# Mutating a minibinder against Na+/H+ antiporter subunit E

The surface that the binder covered on Na+/H+ antiporter subunit E, from Marinilabiliaceae, combined a largely hydrophobic stretch of helix, neighbouring loops and the face of several strands. The binder was a 78-residue miniprotein that laid two helices across it.

Target sequence: MRLIKKIYLIISFVIYYLMKLIQANLHIAYDILSPRIRVNPGFVWISLQVNTNAGILLLSNLLSMTPGTLSIEVSPDKKKLLVHCLYIKNELDIVADIEGMQKRIIELTQ

Starting binder: DKKLEALLLLLLFMFLMANVAQAAVYKAAKKSYKKLKDPPPEAREEYERDVNDEAREAFISPKKPFRSLFRKFFRKFF

This is the structural model for those sequences.
């Protein structure tokens, strides 16, 4: 195992998450300034690709810290995560973003 | 300079407002979570409706005063 690779993955993940966080905040800020109501809240089940308890906890916390998403519960079989989304019409984009985040978490925790 | 500082302060306000709204949704989700313990079949639908309604209220309700504050702040610095 190479420590340099692990450090690189951590730094890359931090940058990745900060960019996603900025994007989420700008989206919400744009919506607040818009006279049109764009909020369309709903719930979605996300397939968990992360299979460690630490990875699931990290994913859940990061989603809840990101404005517009909130992790509600993990299914009893730990195969799905229930997420509340402010913008359910963006569901495909949210699913893709969470899958990308899961891939990076898998690399960090394994 | 002053314009950059004003922009950064505005982004901070936008960030804080987004997080306040998210915190309201979190509180509603946690408060209503008891409805999922040993639920009848419709309890989940009621839970989801309650959380979604709170999300709309938490986000829509502050929208007008935030836009007013934003215009006032923006005109002062830009």
């Amino acid at each position: 195992m190479r420590l340099i690779k692990k450090i690189y993955l951590i730094i890359s993940f931090v940058i990745y998450y900060l960019m996603k966080l900025i994007q989420a905040n700008l989206h919400i800020a744009y919506d607040i300034l818009s006279p049109r109501i764009r909020v369309n809240p709903g719930f979605v089940w996300i397939s968990l690709q992360v299979n460690t308890n630490a990875g699931i906890l990290l994913l859940s916390n990061l989603l809840s810290m990101t404005p517009g998403t909130l992790s509600i519960e993990v299914s009893p079989d730990k195969k799905k995560l229930l997420v509340h989304c402010l913008y359910i019409k963006n569901e495909l984009d949210i699913v893709a973003d969470i899958e990308g985040m899961q891939k990076r978490i898998i690399e960090l925790t394994q | 300079d002053k314009k950059l500082e004003a922009l950064l302060l505005l982004l901070l306000f936008m960030f804080l407002m987004a997080n306040v709204a998210q915190a309201a949704v979190y509180k509603a989700a946690k408060k209503s979570y008891k409805k999922l313990k040993d639920p009848p079949p419709e309890a989940r639908e009621e839970y989801e409706r309650d959380v979604n309604d709170e999300a709309r209220e938490a986000f829509i309700s502050p929208k007008k005063p935030f836009r007013s504050l934003f215009r006032k702040f923006f005109r002062k610095f830009f």

All structures here were predicted, and each verdict on binding came from computing how good the modelled interface was, without any measurement. A script chose the mutations and applied them at each step to the running best.

## Step 1: Gln22→Leu and Glu48→Ala

In the binder's first helix, Gln22 hydrogen-bonded to the backbone of target Gly68 and Thr69. In the second, Glu48 rested against target Phe43. They became leucine and alanine.

The predicted effect was strongly negative, and both were discarded. No reliable binding arrangement emerged. Leucine cannot make glutamine's hydrogen bonds and alanine offers little packing, so either change could have been responsible.

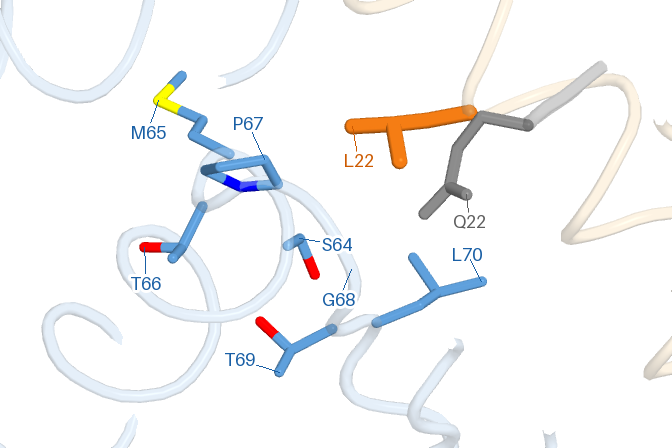
Gln22→Leu beside target residues Ser64 to Leu70, with the old side chain gray, the new one orange and the target blue. In every panel, a dashed line is a polar contact in that particular model; only those that persist from model to model count as bonds in the text.

## Step 2: Tyr26→Lys and Ala29→Val

Both positions lay in the binder's first helix, where Tyr26 leaned on target Leu70 and Ala29 only grazed Leu70 and Ile72.

The pair had a positive predicted effect and entered the running best. Lys26 hydrogen-bonded to the backbone of target Ser64, while Val29 packed against Leu70 and His84. Binder Asn19, Val25 and Lys30 also gained contacts, although a few others disappeared, including Gln22's bond to Thr69. Valine may have filled spare room while lysine reached a backbone carbonyl, but their contributions could not be separated.

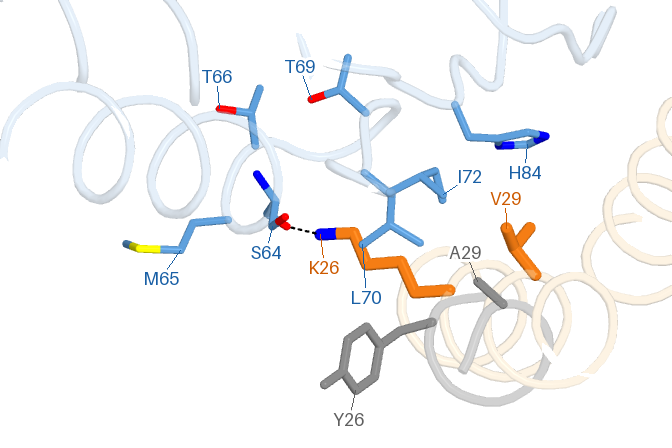
Tyr26→Lys and Ala29→Val with target Ser64, Leu70, Ile72 and His84.

## Step 3: Phe59→Tyr

Phe59, in the binder's second helix, nestled among target Ile28, Asp31, Ile32, Val39 and Leu86. Tyrosine added a hydroxyl to its ring.

The predicted effect was negative, so phenylalanine stayed. Tyr59 hydrogen-bonded to Asp31 and the Ile32 backbone but no longer packed against Ile28 or Leu86, and binder Lys63 lost its salt bridge to Asp31. The new bonds apparently did not repay the disruption of this mostly nonpolar pocket.

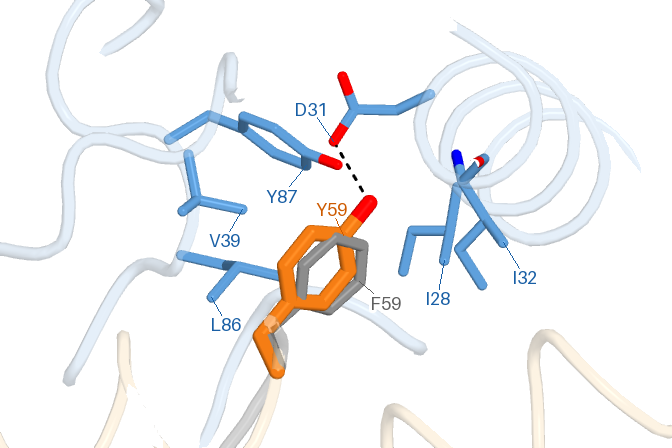
Phe59→Tyr among target Ile28, Asp31, Ile32, Val39 and Leu86.

## Step 4: Ile60→Tyr

The next binder residue, Ile60, touched Ile37 in a target loop and was replaced by the larger tyrosine.

This was rejected, with a strongly negative predicted effect. Tyr60 reached Val39 as well as Ile37 and bonded to the Arg38 backbone. However, binder Ala55 left target Pro41, and Lys63 lost both its salt bridge and its backbone bond to Asp31. The ring probably gained its contacts by displacing more useful ones.

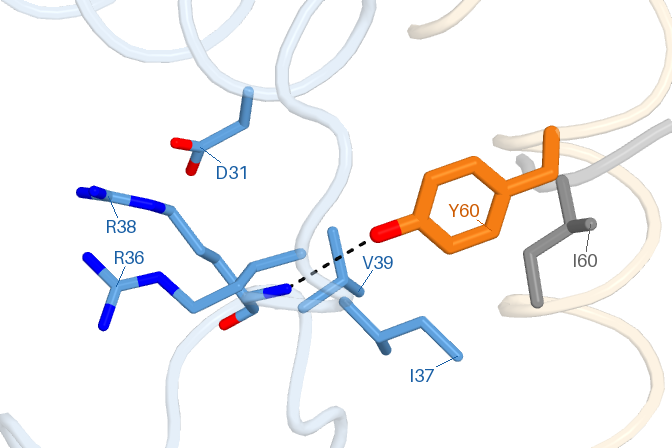
Ile60→Tyr beside target Asp31 and the loop from Arg36 to Val39.

## Step 5: Phe15→Leu and Phe59→Asn

One aromatic ring was removed from each binder helix. Phe15 had lain against target Asn25, and Phe59 in the pocket around Ile28, Ile32 and Val39.

The predicted effect was strongly negative, and the running best stood. The variant could not be placed on the target with confidence. A small polar asparagine would plausibly leave the pocket underfilled, though the change at position 15 may also have mattered.

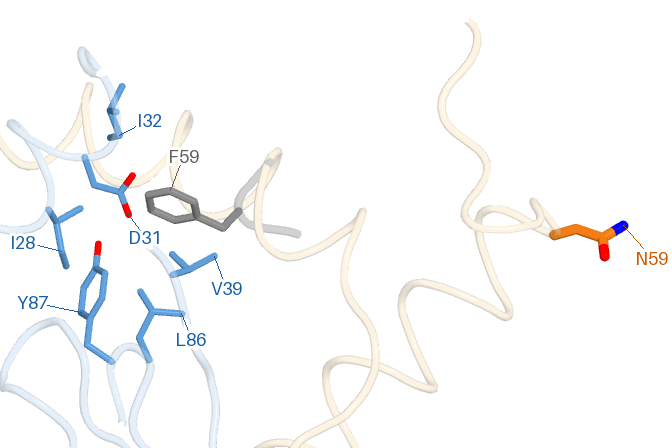
Phe59→Asn overlaid on the earlier design's pose, with target Ile28, Asp31, Ile32, Val39 and Leu86.

## Step 6: Ala55→Phe

Ala55, in the binder's second helix, sat against target Pro41. Its methyl group gave way to a bulky aromatic side chain.

A strongly negative predicted effect ruled this out. With no dependable model of the complex, the reason remained a guess, but the helix probably lay too close to the target here to admit a ring.

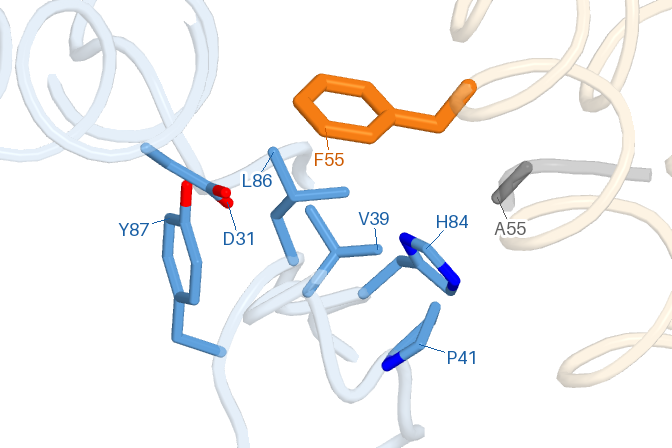
Ala55→Phe overlaid on the earlier design's pose, near target Val39, Pro41, His84 and Leu86.

## Step 7: Ala21→Leu and Lys26→Glu

Binder Ala21 only brushed target Ile32, while Lys26 bonded to the Ser64 backbone. The first was enlarged and the second reversed in charge.

The predicted effect was about neutral, and neither was kept. Leu21 packed against Ile32, but binder Phe59, Phe66 and Arg67 lost their packing on it. Glu26 lay against Leu70 without the Ser64 bond. Leucine may simply have traded one set of contacts for another, and opposing effects of the two mutations could not be excluded.

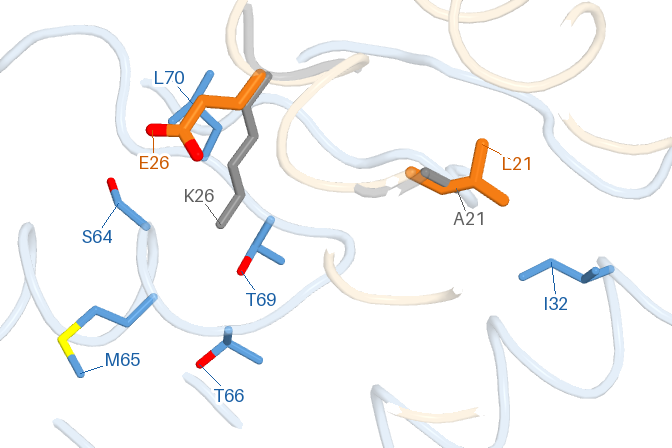
Ala21→Leu and Lys26→Glu with target Ile32, Ser64 and Leu70.

## Step 8: Arg56→Tyr

In the binder's second helix, Arg56 hydrogen-bonded to the backbone of target Val39 and touched Pro41.

Tyrosine had a positive predicted effect and joined the running best. It gave up the hydrogen bond but spread across Ile37, Val39 and Pro41, while binder Arg67 gained contact with Ser34. A broad ring likely suited these nonpolar loop residues better than a flexible, charged side chain.

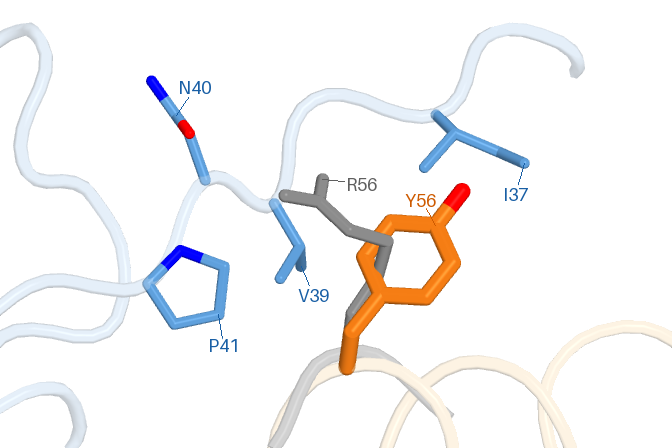
Arg56→Tyr against target Ile37, Val39 and Pro41.

## Step 9: Arg67→Met

Further along that helix, binder Arg67 ran past target Ile32, Leu33, Ser34 and Pro35 and bonded to the Leu33 backbone. Methionine kept a long chain but removed the charge.

The predicted effect was negative, and arginine remained. Met67 touched only Leu33. Binder Lys63 gained a backbone bond to Ile32 but lost its bond to Arg36 and the Asp31 salt bridge, and Phe59 left Ile28. Arginine's reach and polar tip may have steadied the binder where the target helix ended.

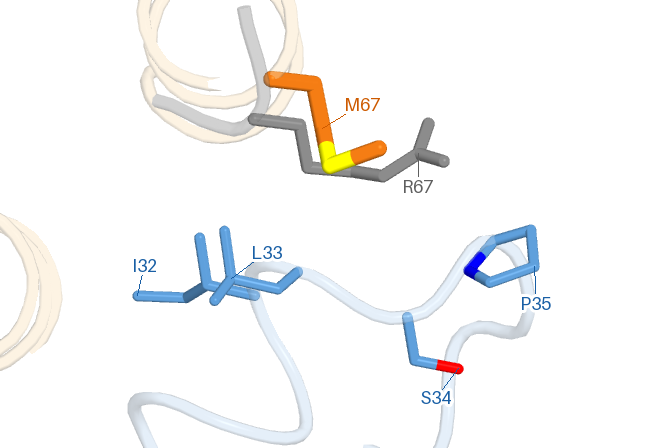
Arg67→Met beside target Ile32, Leu33, Ser34 and Pro35.

## Step 10: Phe15→Tyr

Binder Phe15, which rested on target Asn25, received a hydroxyl group.

The predicted effect was strongly negative, and the mutation was dropped. The binder shifted on the target, leaving Tyr15 in faint contact with Met65 and separating Phe59 from Leu86. The hydroxyl may have been hard to accommodate in the original position, but the contacts did not explain so large a response.

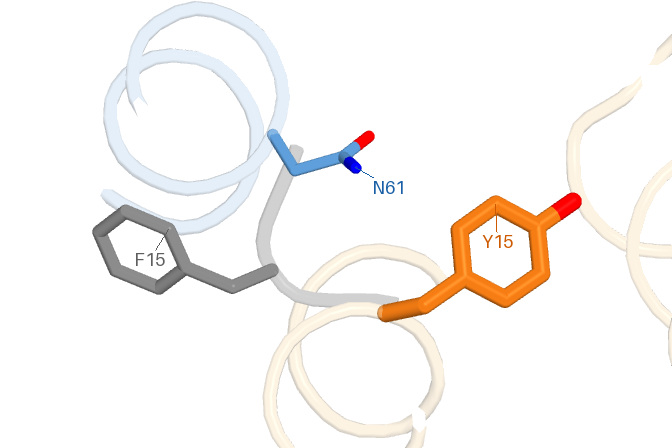
Phe15→Tyr near target Asn61, with the old binder overlaid on the new pose.

## Step 11: Gln22→Asp

Binder Gln22 now touched target Pro67 and hydrogen-bonded to the Gly68 backbone. Aspartate was shorter and negatively charged.

The predicted effect was positive, making this the running best. Asp22 retained both interactions, and binder Lys26 added bonds to the backbone of Thr66 and Thr69, although Arg67 left Ser34. Sitting one helical turn from Lys26, aspartate may have helped orient the lysine toward this stretch of backbone.

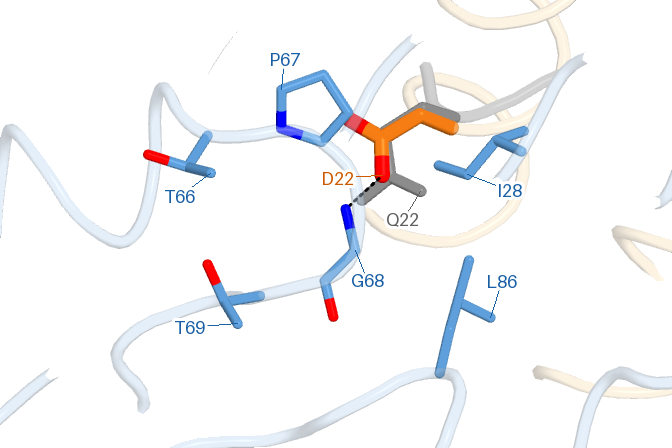
Gln22→Asp near target Thr66, Pro67, Gly68 and Thr69.

## Step 12: Glu48→Leu

Binder Glu48, lying against Phe43 on a target strand, was exchanged for hydrophobic leucine.

There was essentially no predicted effect, so glutamate stayed. Leu48 touched the same ring, and binder Arg67 regained Ser34. Glutamate's carbon chain probably already supplied the useful packing, and its charge seemed dispensable.

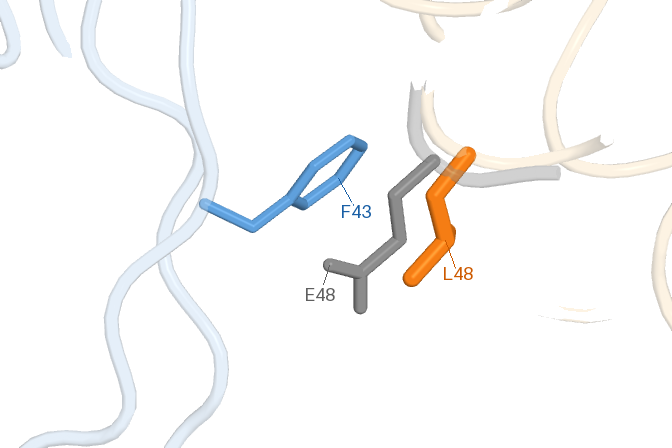
Glu48→Leu beside target Phe43.

## Step 13: Val51→Ile

One turn away, binder Val51 also met target Phe43. Isoleucine lengthened it by one carbon.

The predicted effect was negligible, and valine was retained. Ile51 packed against Phe43 without finding another partner, suggesting that the extra carbon was tolerated but had little to fill.

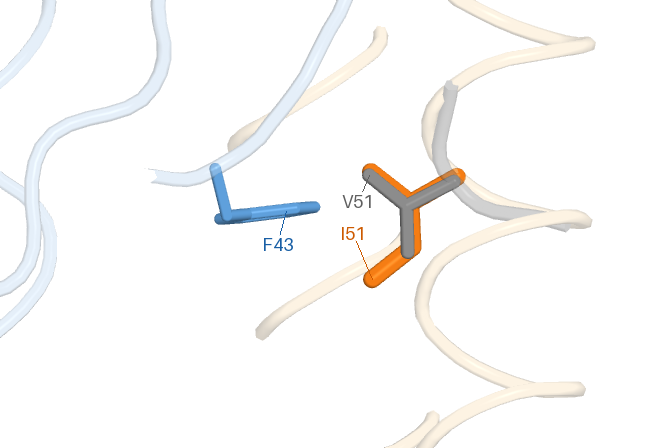
Val51→Ile beside target Phe43.

## Step 14: Met14→Leu

In the binder's first helix, Met14 lay against target Ala29 and Leu33. Leucine offered similar bulk in a branched shape.

The running best stood, as the predicted effect was roughly neutral. Leu14 kept both contacts, while binder Met17 lost touch with Ile32. This nonpolar patch appeared to accept either side chain.

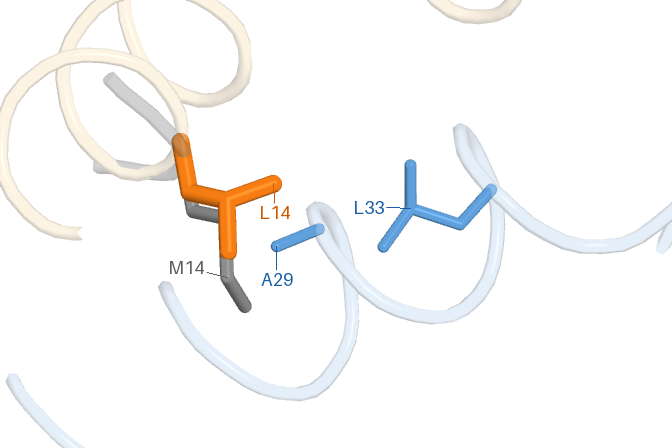
Met14→Leu against target Ala29 and Leu33.

## Step 15: Met14→Leu and Asp22→Gln

Leucine again replaced binder Met14 beside target Ala29 and Leu33. This time Asp22, which touched Pro67 and bonded to the Gly68 backbone, also reverted to glutamine.

Together they had a negative predicted effect and were set aside. Leu14 touched only Leu33. Gln22 kept aspartate's contacts and added Ile28, but binder Lys26 lost its bond to Thr69. Since Met14→Leu alone had been neutral, the reversion was the likelier cause, consistent with aspartate helping to position Lys26.

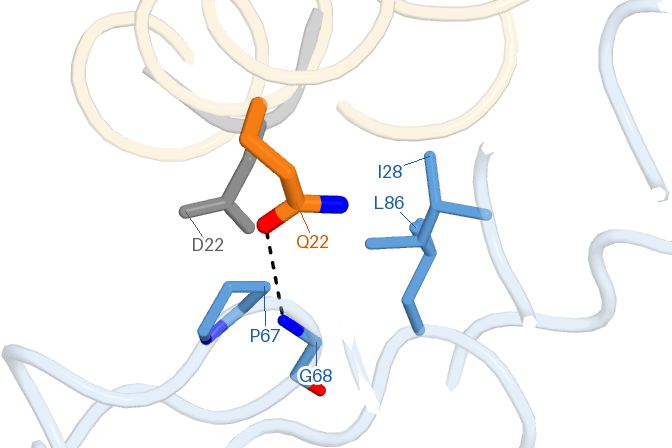
Asp22→Gln near target Ile28, Pro67, Gly68 and Leu86.

## Step 16: Lys63→Asn

In the binder's second helix, Lys63 formed a salt bridge with target Asp31, bonded to the backbone of Asp31, Ser34 and Arg36, and packed against Ile32. Asparagine was shorter and uncharged.

The predicted effect was negative, so lysine was kept. Asn63 retained only the Ile32 packing. Binder Arg67 gained backbone bonds to Ile32 and Ser34 but lost its packing on Leu33. Asparagine presumably lacked the length and charge to satisfy the carbonyls and acidic side chain clustered at the end of the target helix.

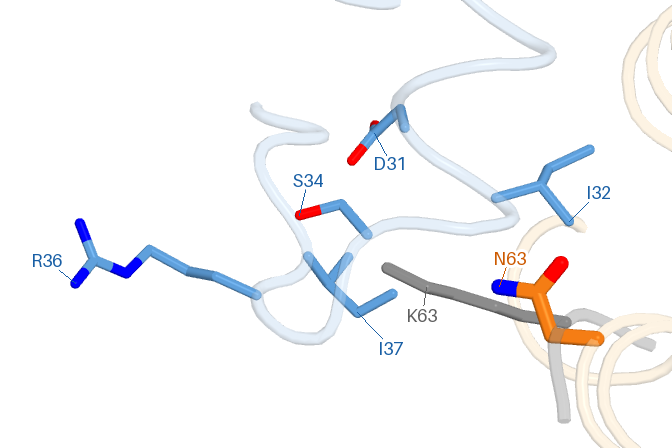
Lys63→Asn near target Asp31, Ile32, Ser34 and Arg36.

## The final design and the target's preferences

The best design came from step 11 and carried Gln22→Asp, Tyr26→Lys, Ala29→Val and Arg56→Tyr. Its interface was modelled with confidence, and the overall predicted effect relative to the start was strongly positive.

Final binder: DKKLEALLLLLLFMFLMANVADAAVKKAVKKSYKKLKDPPPEAREEYERDVNDEAYEAFISPKKPFRSLFRKFFRKFF

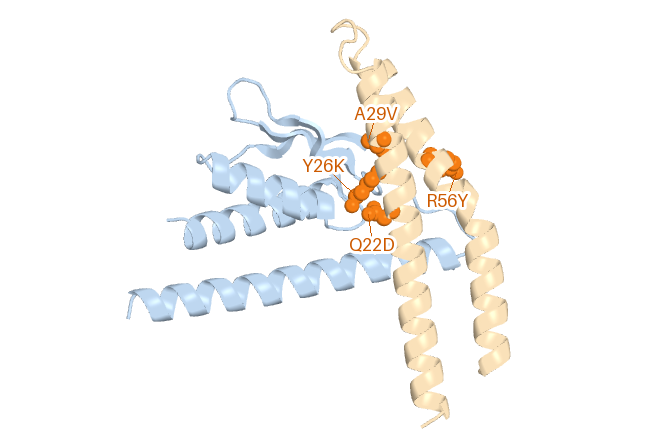
The final complex, with the target pale blue, the binder pale orange and side chains that differ from the start as orange spheres.

The predictions favored nonpolar packing on the target's helix and loops: binder Phe59 in the pocket formed by Ile28, Ile32, Val39 and Leu86, Phe15 beside Asn25, and Tyr56 across Ile37, Val39 and Pro41. They also favored long, positively charged side chains at binder positions 63 and 67, where the target helix ended. Every variant that lost the salt bridge between binder Lys63 and target Asp31 was predicted to bind less well.

Beside target Pro67 and Gly68, the models preferred aspartate to glutamine at binder position 22. Binder Lys26 and Val29, facing the region around Leu70, helped as a pair, though neither was tested alone. Positions 14, 48 and 51 tolerated the aliphatic replacements tried singly, without predicted gain.

The predictions argued against bulky rings at binder positions 55 and 60, a hydroxyl on Phe15 or Phe59, and loss of the charged side chains at 63 and 67. They favored added contacts only where the surrounding interface stayed largely intact.